Target, a bacterial plasmid stabilization protein: MKFIIRSTARQDILNQFIYLIDQGVPNVASRFVDAVDETISRLTKQPNIGMPKKLKNPRLQGIRKWPVKGFEVVWIYYLVTKDALRVIRVLHGKRDINRILDSERD

Starting minibinder: NEVKKAKKIAEELENDETAPDDQKEFVKQLLKLLKRIEKKAKKPKKKSKKFKKRLEYISDAILKMLKFLLGTDIEDD

Predicted structure:
Amino acid sequence: MKFIIRSTARQDILNQFIYLIDQGVPNVASRFVDAVDETISRLTKQPNIGMPKKLKNPRLQGIRKWPVKGFEVVWIYYLVTKDALRVIRVLHGKRDINRILDSERD
Amino acid sequence: NEVKKAKKIAEELENDETAPDDQKEFVKQLLKLLKRIEKKAKKPKKKSKKFKKRLEYISDAILKMLKFLLGTDIEDD
């Protein structure tokens, strides 16, 4: 199974990276990139390990979430098609997840 | 040094006419980050050996982020 990170999820990852650099922890920022890559690779091999998330948005029916390894406050929200794992968003758990995802356009 | 190397790579990617617009925008944000860090490195009180080592870590992390963004497929939604 291949994976696709859509543009909004790439921006999510970049925002977290920039935040860590600006906090003066570049080693942590480097580990975050590695952790995202490792976690997505894990999900492409075991796409059903993520927890289903119920949303009002029908475009995201079947969405699952799984935490970034070593950065468990950050969650990967993804859809599984027969051909690919689609990373929809990468969000910090303190954000209003339901509000963000219910308004998401796919 | 690593900061100048990362900046040159980012500028070349930003100017690539064949690159997707989303890729150019992500590179632009990282270039802006690099320029901000370069400006901090010119302050006199930031000349310690420990601070120079930190700048190297920042440059390496930015290069890793660039490689990650370039090595993954983009899908517009």
């Amino acid at each position: 199974m291949k994976f696709i990170i859509r543009s909004t999820a790439r921006q999510d990852i970049l925002n977290q990276f920039i935040y860590l650099i600006d906090q003066g922890v570049p080693n942590v920022a480097s580990r975050f990139v590695d952790a995202v890559d490792e976690t997505i690779s894990r999900l492409t091999k075991q796409p059903n390990i993520g927890m289903p998330k119920k949303l009002k948005n029908p475009r995201l029916q079947g969405i699952r979430k799984w935490p970034v390894k070593g950065f468990e406050v950050v969650w990967i929200y993804y859809l599984v098609t027969k051909d690919a794992l689609r990373v929809i968003r990468v969000l910090h758990g303190k954000r209003d997840i339901n509000r963000i995802l219910d308004s998401e356009r796919d | 040094n690593e900061v100048k190397k990362a900046k040159k790579i980012a500028e070349e990617l930003e100017n690539d006419e064949t690159a997707p617009d989303d890729q150019k925008e992500f590179v632009k944000q990282l270039l802006k980050l690099l320029k901000r860090i370069e400006k901090k490195a010119k302050k006199p009180k930031k000349k310690s050996k420990k601070f120079k080592k930190r700048l190297e870590y920042i440059s390496d992390a930015i290069l890793k982020m660039l490689k990650f963004l370039l090595g993954t497929d983009i899908e517009d939604d």

All structures and binding outcomes here are computed, and none has been measured.

## Design 1

Following R54Q/D77Q, the binder is predicted to bind about as strongly as its parent, the starting sequence. In binder helix 3, Q54 keeps the arginine's hydrogen bond to the backbone of target G24 and also rests against target P26. In the binder's tail, D77 only grazes target R86 and D106, so Q77 gives up little by making no lasting contact. The parent stays.

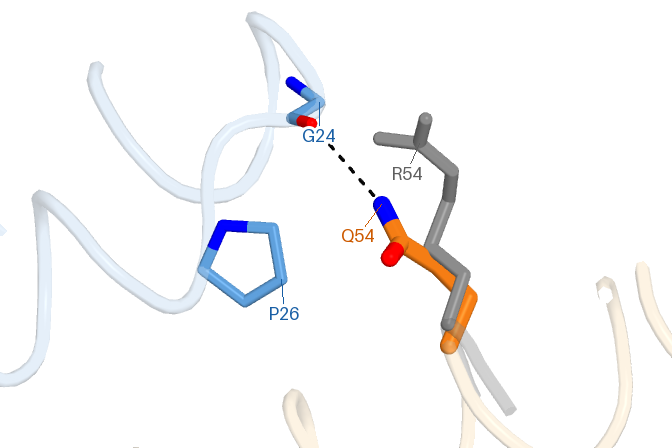
R54Q beside target G24 and P26, with the old side chain gray, the new one orange and target residues blue. Throughout, dashed lines are the polar contacts of just the one model drawn; some don't hold up in repeat predictions, and the text doesn't count them.

## Design 2

L33D/D77P is flagged for a large predicted affinity loss. In binder helix 2, L33 lies against target I21, whereas D33 meets target I18, putting a charge on a nonpolar surface, which is probably costly. P77 stays clear of the target. Binder I37 and L69 gain contacts, but the hydrogen bonds from binder D22 and Q29 to target S7 and Q11 disappear. Neither replacement is kept.

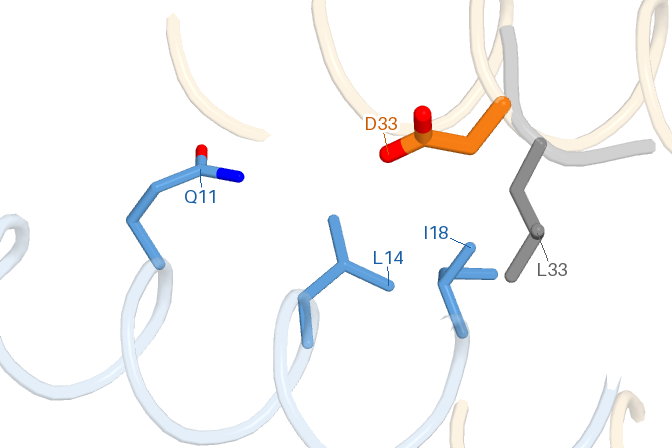
L33D near target Q11, L14 and I18, with the old binder laid onto the new pose.

## Design 3

Given D22H/D73V, the binder will likely bind no differently, by prediction. H22 gives up the aspartate's hydrogen bond to target S7. In the tail, V73 only brushes target F3 and R10, where D73 had a backbone hydrogen bond to R10. Both bonds appear dispensable, and the parent stays.

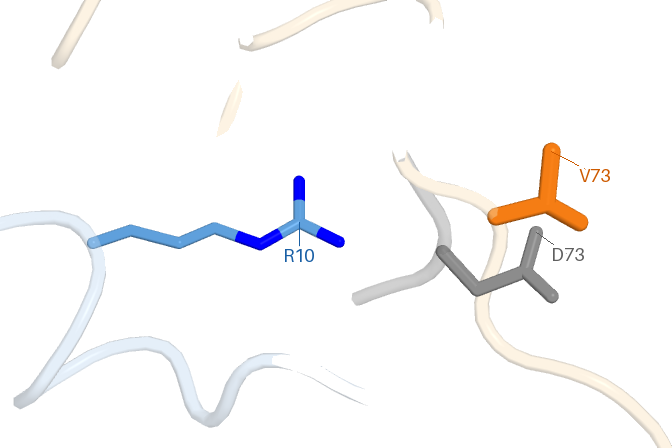
D73V beside target R10.

## Design 4

With F26H/L30W applied, predicted binding is greatly reduced. In binder helix 2, F26 spans target S7, R10, Q11 and L14, while H26 just reaches Q11. W30 retains the leucine's contacts with target L14 and F17, but binder L33 leaves target I21. New backbone bonds from the tail to target I5 do not compensate. Lost coverage at position 26 or extra bulk at 30 could be responsible, and the pair is dropped.

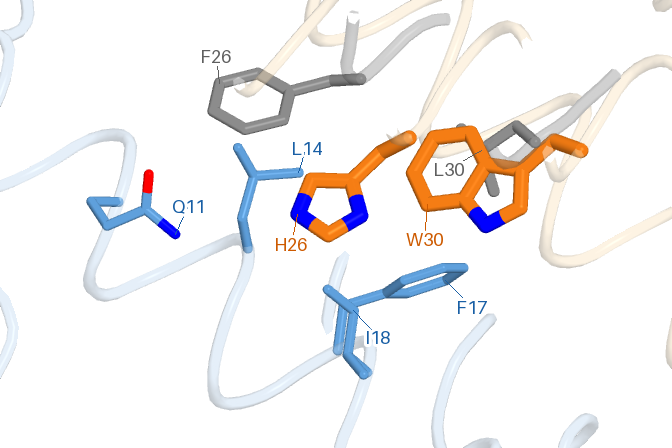
F26H/L30W near target Q11, L14, F17 and I18, with the old binder laid onto the new pose.

## Design 5

The Q29G/R54Q variant is predicted to bind far less strongly than the parent. Binder Q29 hydrogen-bonds to target Q11 and leans on L14, and glycine leaves only faint contact with L14 and I18. Binder F26 also loses target S7 and Q11. Q54 behaves as in design 1, so the likelier cause is G29, which removes a side chain and may loosen helix 2. The parent stays.

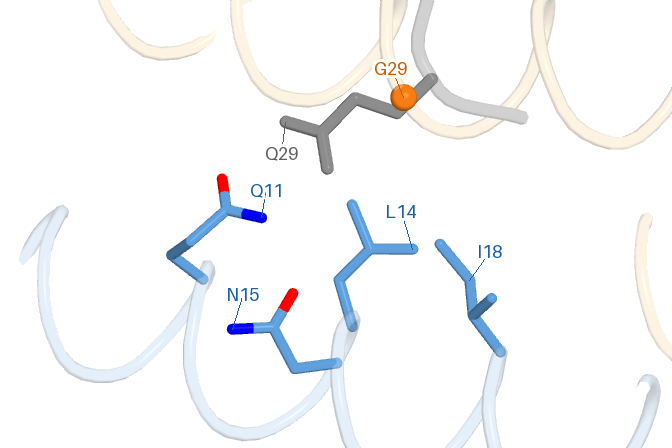
Q29G beside target Q11, L14, N15 and I18.

## Design 6

Following I37L/T72W, modelled binding is weaker. Binder I37 only skims target I21, and L37 has no consistent contact. T72, at the start of the tail, nestles against target F3 and I5 and hydrogen-bonds to R10 through both backbone and side chain. W72 keeps none of this, and binder F68 and L69 lose contacts with target I13 and R10. Tryptophan may be too large here. The pair is dropped.

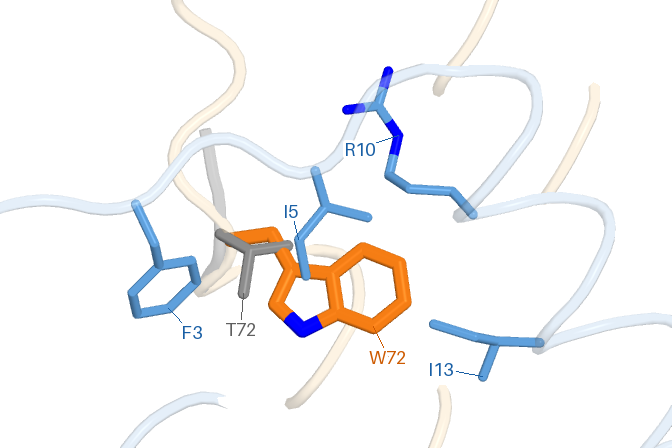
T72W near target F3, I5, R10 and I13.

## Design 7

R54Q/E75S is flagged as making little difference to predicted affinity. Q54 again bonds to target G24 and touches P26. In the tail, S75 retains only a trace of the glutamate's contact with target I4, and binder D22 loses its bond to target S7. These losses seem cheap, and the parent stays.

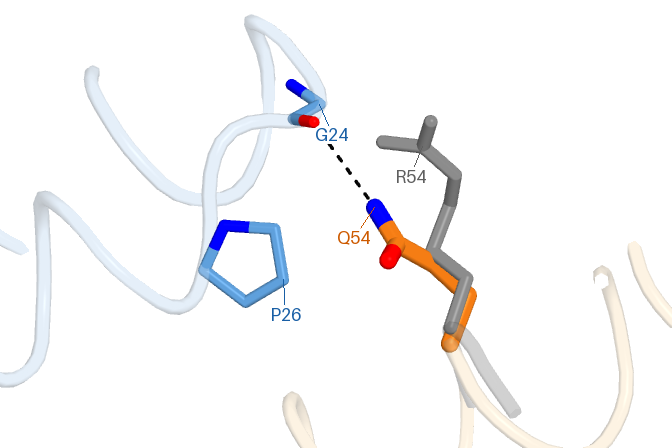
R54Q beside target G24 and P26.

## Design 8

If the binder is given Q29Y/R54E, it is expected to bind much worse. Y29 trades the glutamine's contacts with target Q11 and L14 for one with I18. E54 drops the bond to target G24, consistent with a carboxylate being unable to donate to a backbone carbonyl. Binder L30 also leaves target F17, though the tail gains backbone bonds to target I5. Either replacement could be the cause, and neither is kept.

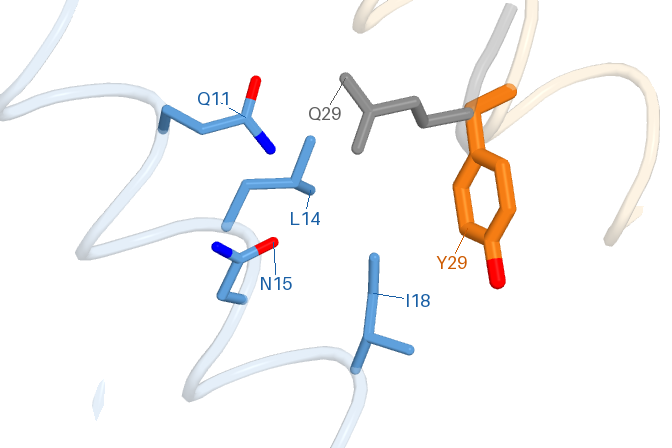
Q29Y beside target Q11, L14, N15 and I18.

## Design 9

With L33R/A61E applied, predicted binding is sharply reduced, and no reliable bound arrangement emerges. In the parent, binder L33 covers target I21, and A61 in helix 3 sits against target F17 and S30. Long, charged side chains plausibly suit this largely nonpolar patch poorly, but their contacts cannot be read. The parent stays.

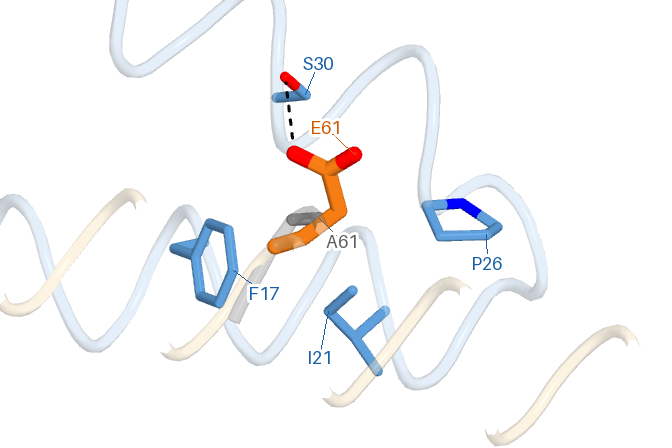
A61E near target F17, I21, P26 and S30.

## Design 10

The L30Q/L33G variant seems, by prediction, to bind less strongly than the parent. The two binder leucines cover target L14, F17 and I21. Q30 only grazes L14 and I18, and G33 has no lasting contact. Binder Q29 also loses target Q11 and L14. Removing nonpolar surface from helix 2 probably loosens its fit, and the pair is dropped.

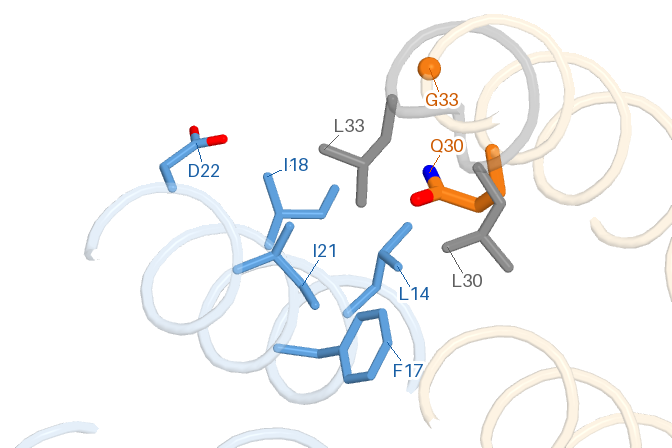
L30Q/L33G beside target L14, F17, I18, I21 and D22.

## Design 11

Following F26E/R54Q, the binder is predicted to bind more strongly. E26 gives up the ring's contacts with target S7 and Q11, but stays against R10 and L14 and forms a salt bridge with R10. Q54 repeats its contacts with target G24 and P26. Charge pairing may supply what histidine could not at position 26, although neither replacement is tried alone. This design becomes the parent.

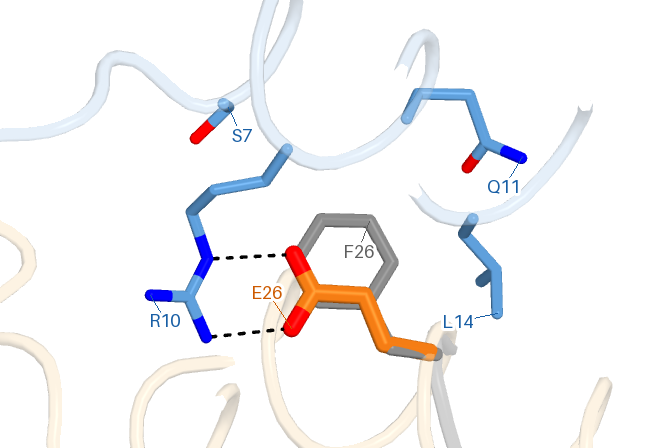
F26E beside target S7, R10, Q11 and L14.

## Design 12

A10L/I74R is flagged for a predicted affinity gain. Position 10, in binder helix 1, is off the interface with either side chain. R74 lies against target R10, as the isoleucine did, but brings like charges together. Binder E75 gains contact with target R86, while E26 and A61 lose some contact with target R10 and S30. These changes do not clearly explain the gain. Both replacements carry forward into the new parent.

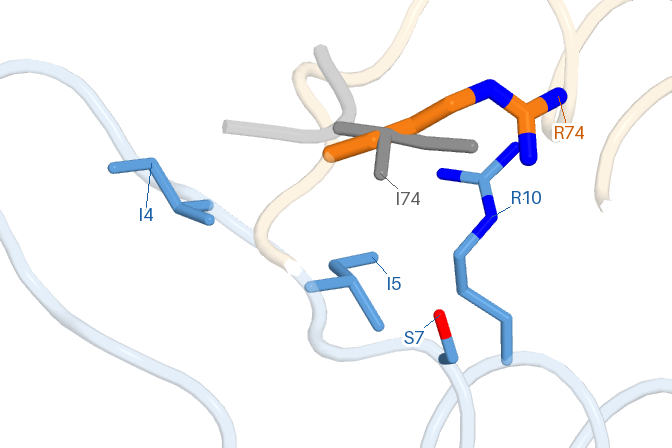
I74R near target I4, I5, S7 and R10.

## Design 13

Given A41F/T72A, the binder is expected to bind about the same. Binder position 41, in helix 2, stays away from the target. A72 loses target F3 and the side-chain bond to R10, but keeps I5 and the backbone bond to R10. Set beside T72W, this suggests that small size matters more than the hydroxyl. The parent stays.

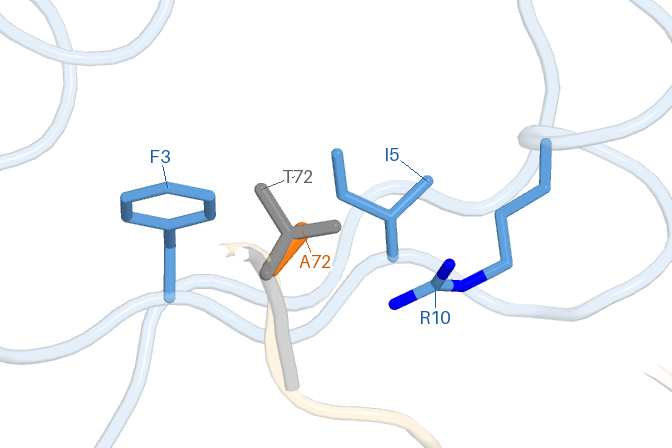
T72A beside target F3, I5 and R10.

## Design 14

With L33V/I58F applied, modelled binding is maintained. Binder L33 now touches target F17, I18 and I21, and the shorter valine keeps the two isoleucines. In helix 3, F58 extends the original contact with target P26 to I21 and G24. Both positions remain nonpolar, which may be why the changes are tolerated. The parent stays.

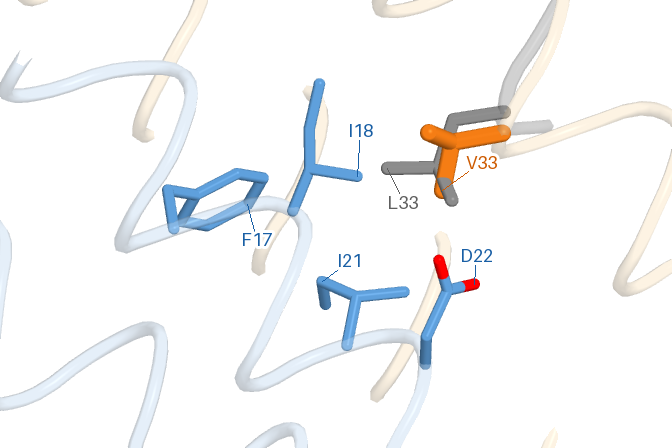
L33V beside target F17, I18, I21 and D22.

## Design 15

The L30Q/D73H variant is predicted to bind less strongly than the parent. Q30 keeps target L14 but loses F17. H73 preserves the backbone pairing that D73 now has with target I5 and adds contact with I4. Since the tail keeps its hold, the polar side chain at position 30 is the likelier cause, in line with design 10. Neither replacement is kept.

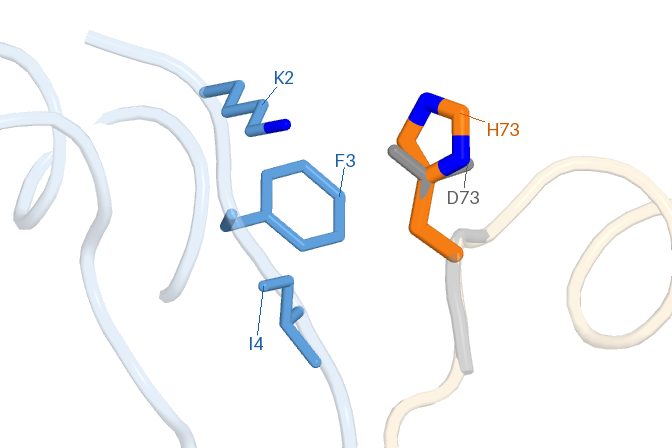
D73H beside target K2, F3 and I4.

## Design 16

Following D73Y/R74E, predicted binding is about as strong as before. Y73 exchanges the backbone pairing with target I5 for contact with R10. E74 leaves R10 and only brushes target I4. Binder D22 switches from target S7 to a salt bridge with R10, while L69 loses its backbone bond to R10. Gains and losses may cancel, and a positive charge at 74 appears unnecessary. The parent stays.

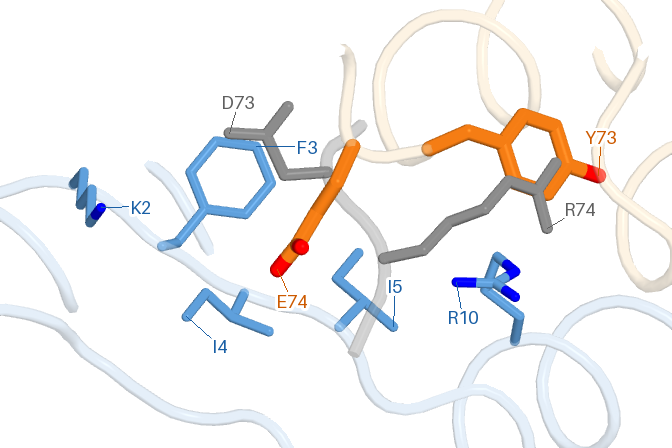
D73Y/R74E near target K2, F3, I4, I5 and R10.

## Design 17

A41F/D77Q is flagged as leaving predicted affinity about unchanged. F41 again makes no lasting contact. In this parent, binder D77 forms a salt bridge with target R6 and a hydrogen bond to the backbone of T8. Q77 loses both, and binder E75 leaves target R86, so the tip of the tail seems to contribute little. The parent stays.

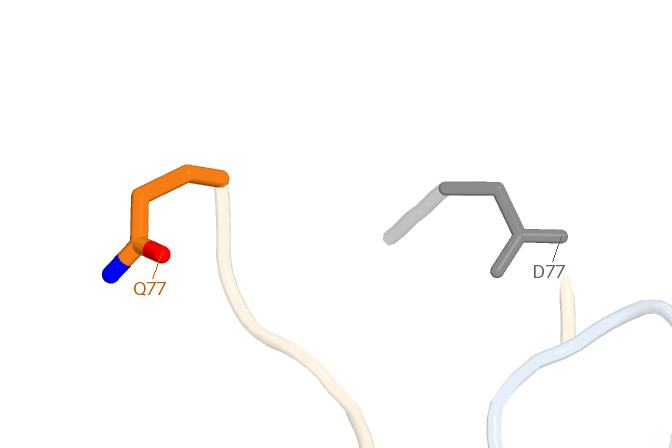
D77Q, with the old binder laid onto the new pose and no target residue close enough to draw.

## What the target wants

The best overall is design 12, carrying A10L/F26E/R54Q/I74R. It is predicted to bind far better than the start, with a confidently modelled interface.

Final sequence: NEVKKAKKILEELENDETAPDDQKEEVKQLLKLLKRIEKKAKKPKKKSKKFKKQLEYISDAILKMLKFLLGTDREDD

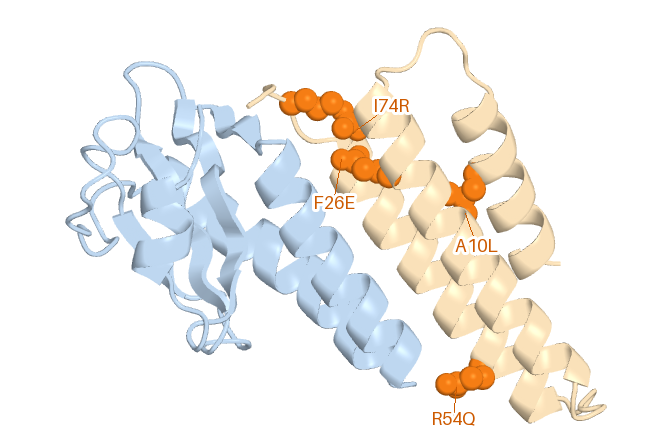
The whole final complex, with the target pale blue, the binder pale orange and side chains that differ from the start as orange spheres.

The predictions favor a nonpolar cover over target L14, F17, I18 and I21. Binder helix 2 supplies it through L30 and L33, with valine tolerated at 33 alongside F58. In helix 3, binder A61, I62, M65 and F68 together cover target F17, I13 and V33, while Y57 and I58 rest on target P26. Most of these helix 3 positions are never varied, so their importance is inferred from contacts alone.

Around that core, the favored arrangement pairs polar groups: binder E26 with target R10, binder Q29 with target Q11, and the unvaried binder R36 and K64 with target D22 and D34. Binder position 54 accepts arginine or glutamine, both able to donate a hydrogen bond to target G24. Position 72 suits a small residue, threonine or alanine, beside target I5 and R10. The rest of the tail is comparatively forgiving.

The predictions argue against charge or glycine at binder position 33, glutamine at 30, glycine or tyrosine at 29, and tryptophan at 72. F26H, L30W, R54E and A61E also appear only in designs with much weaker predicted binding. Every replacement comes with a partner, so these preferences remain inferences.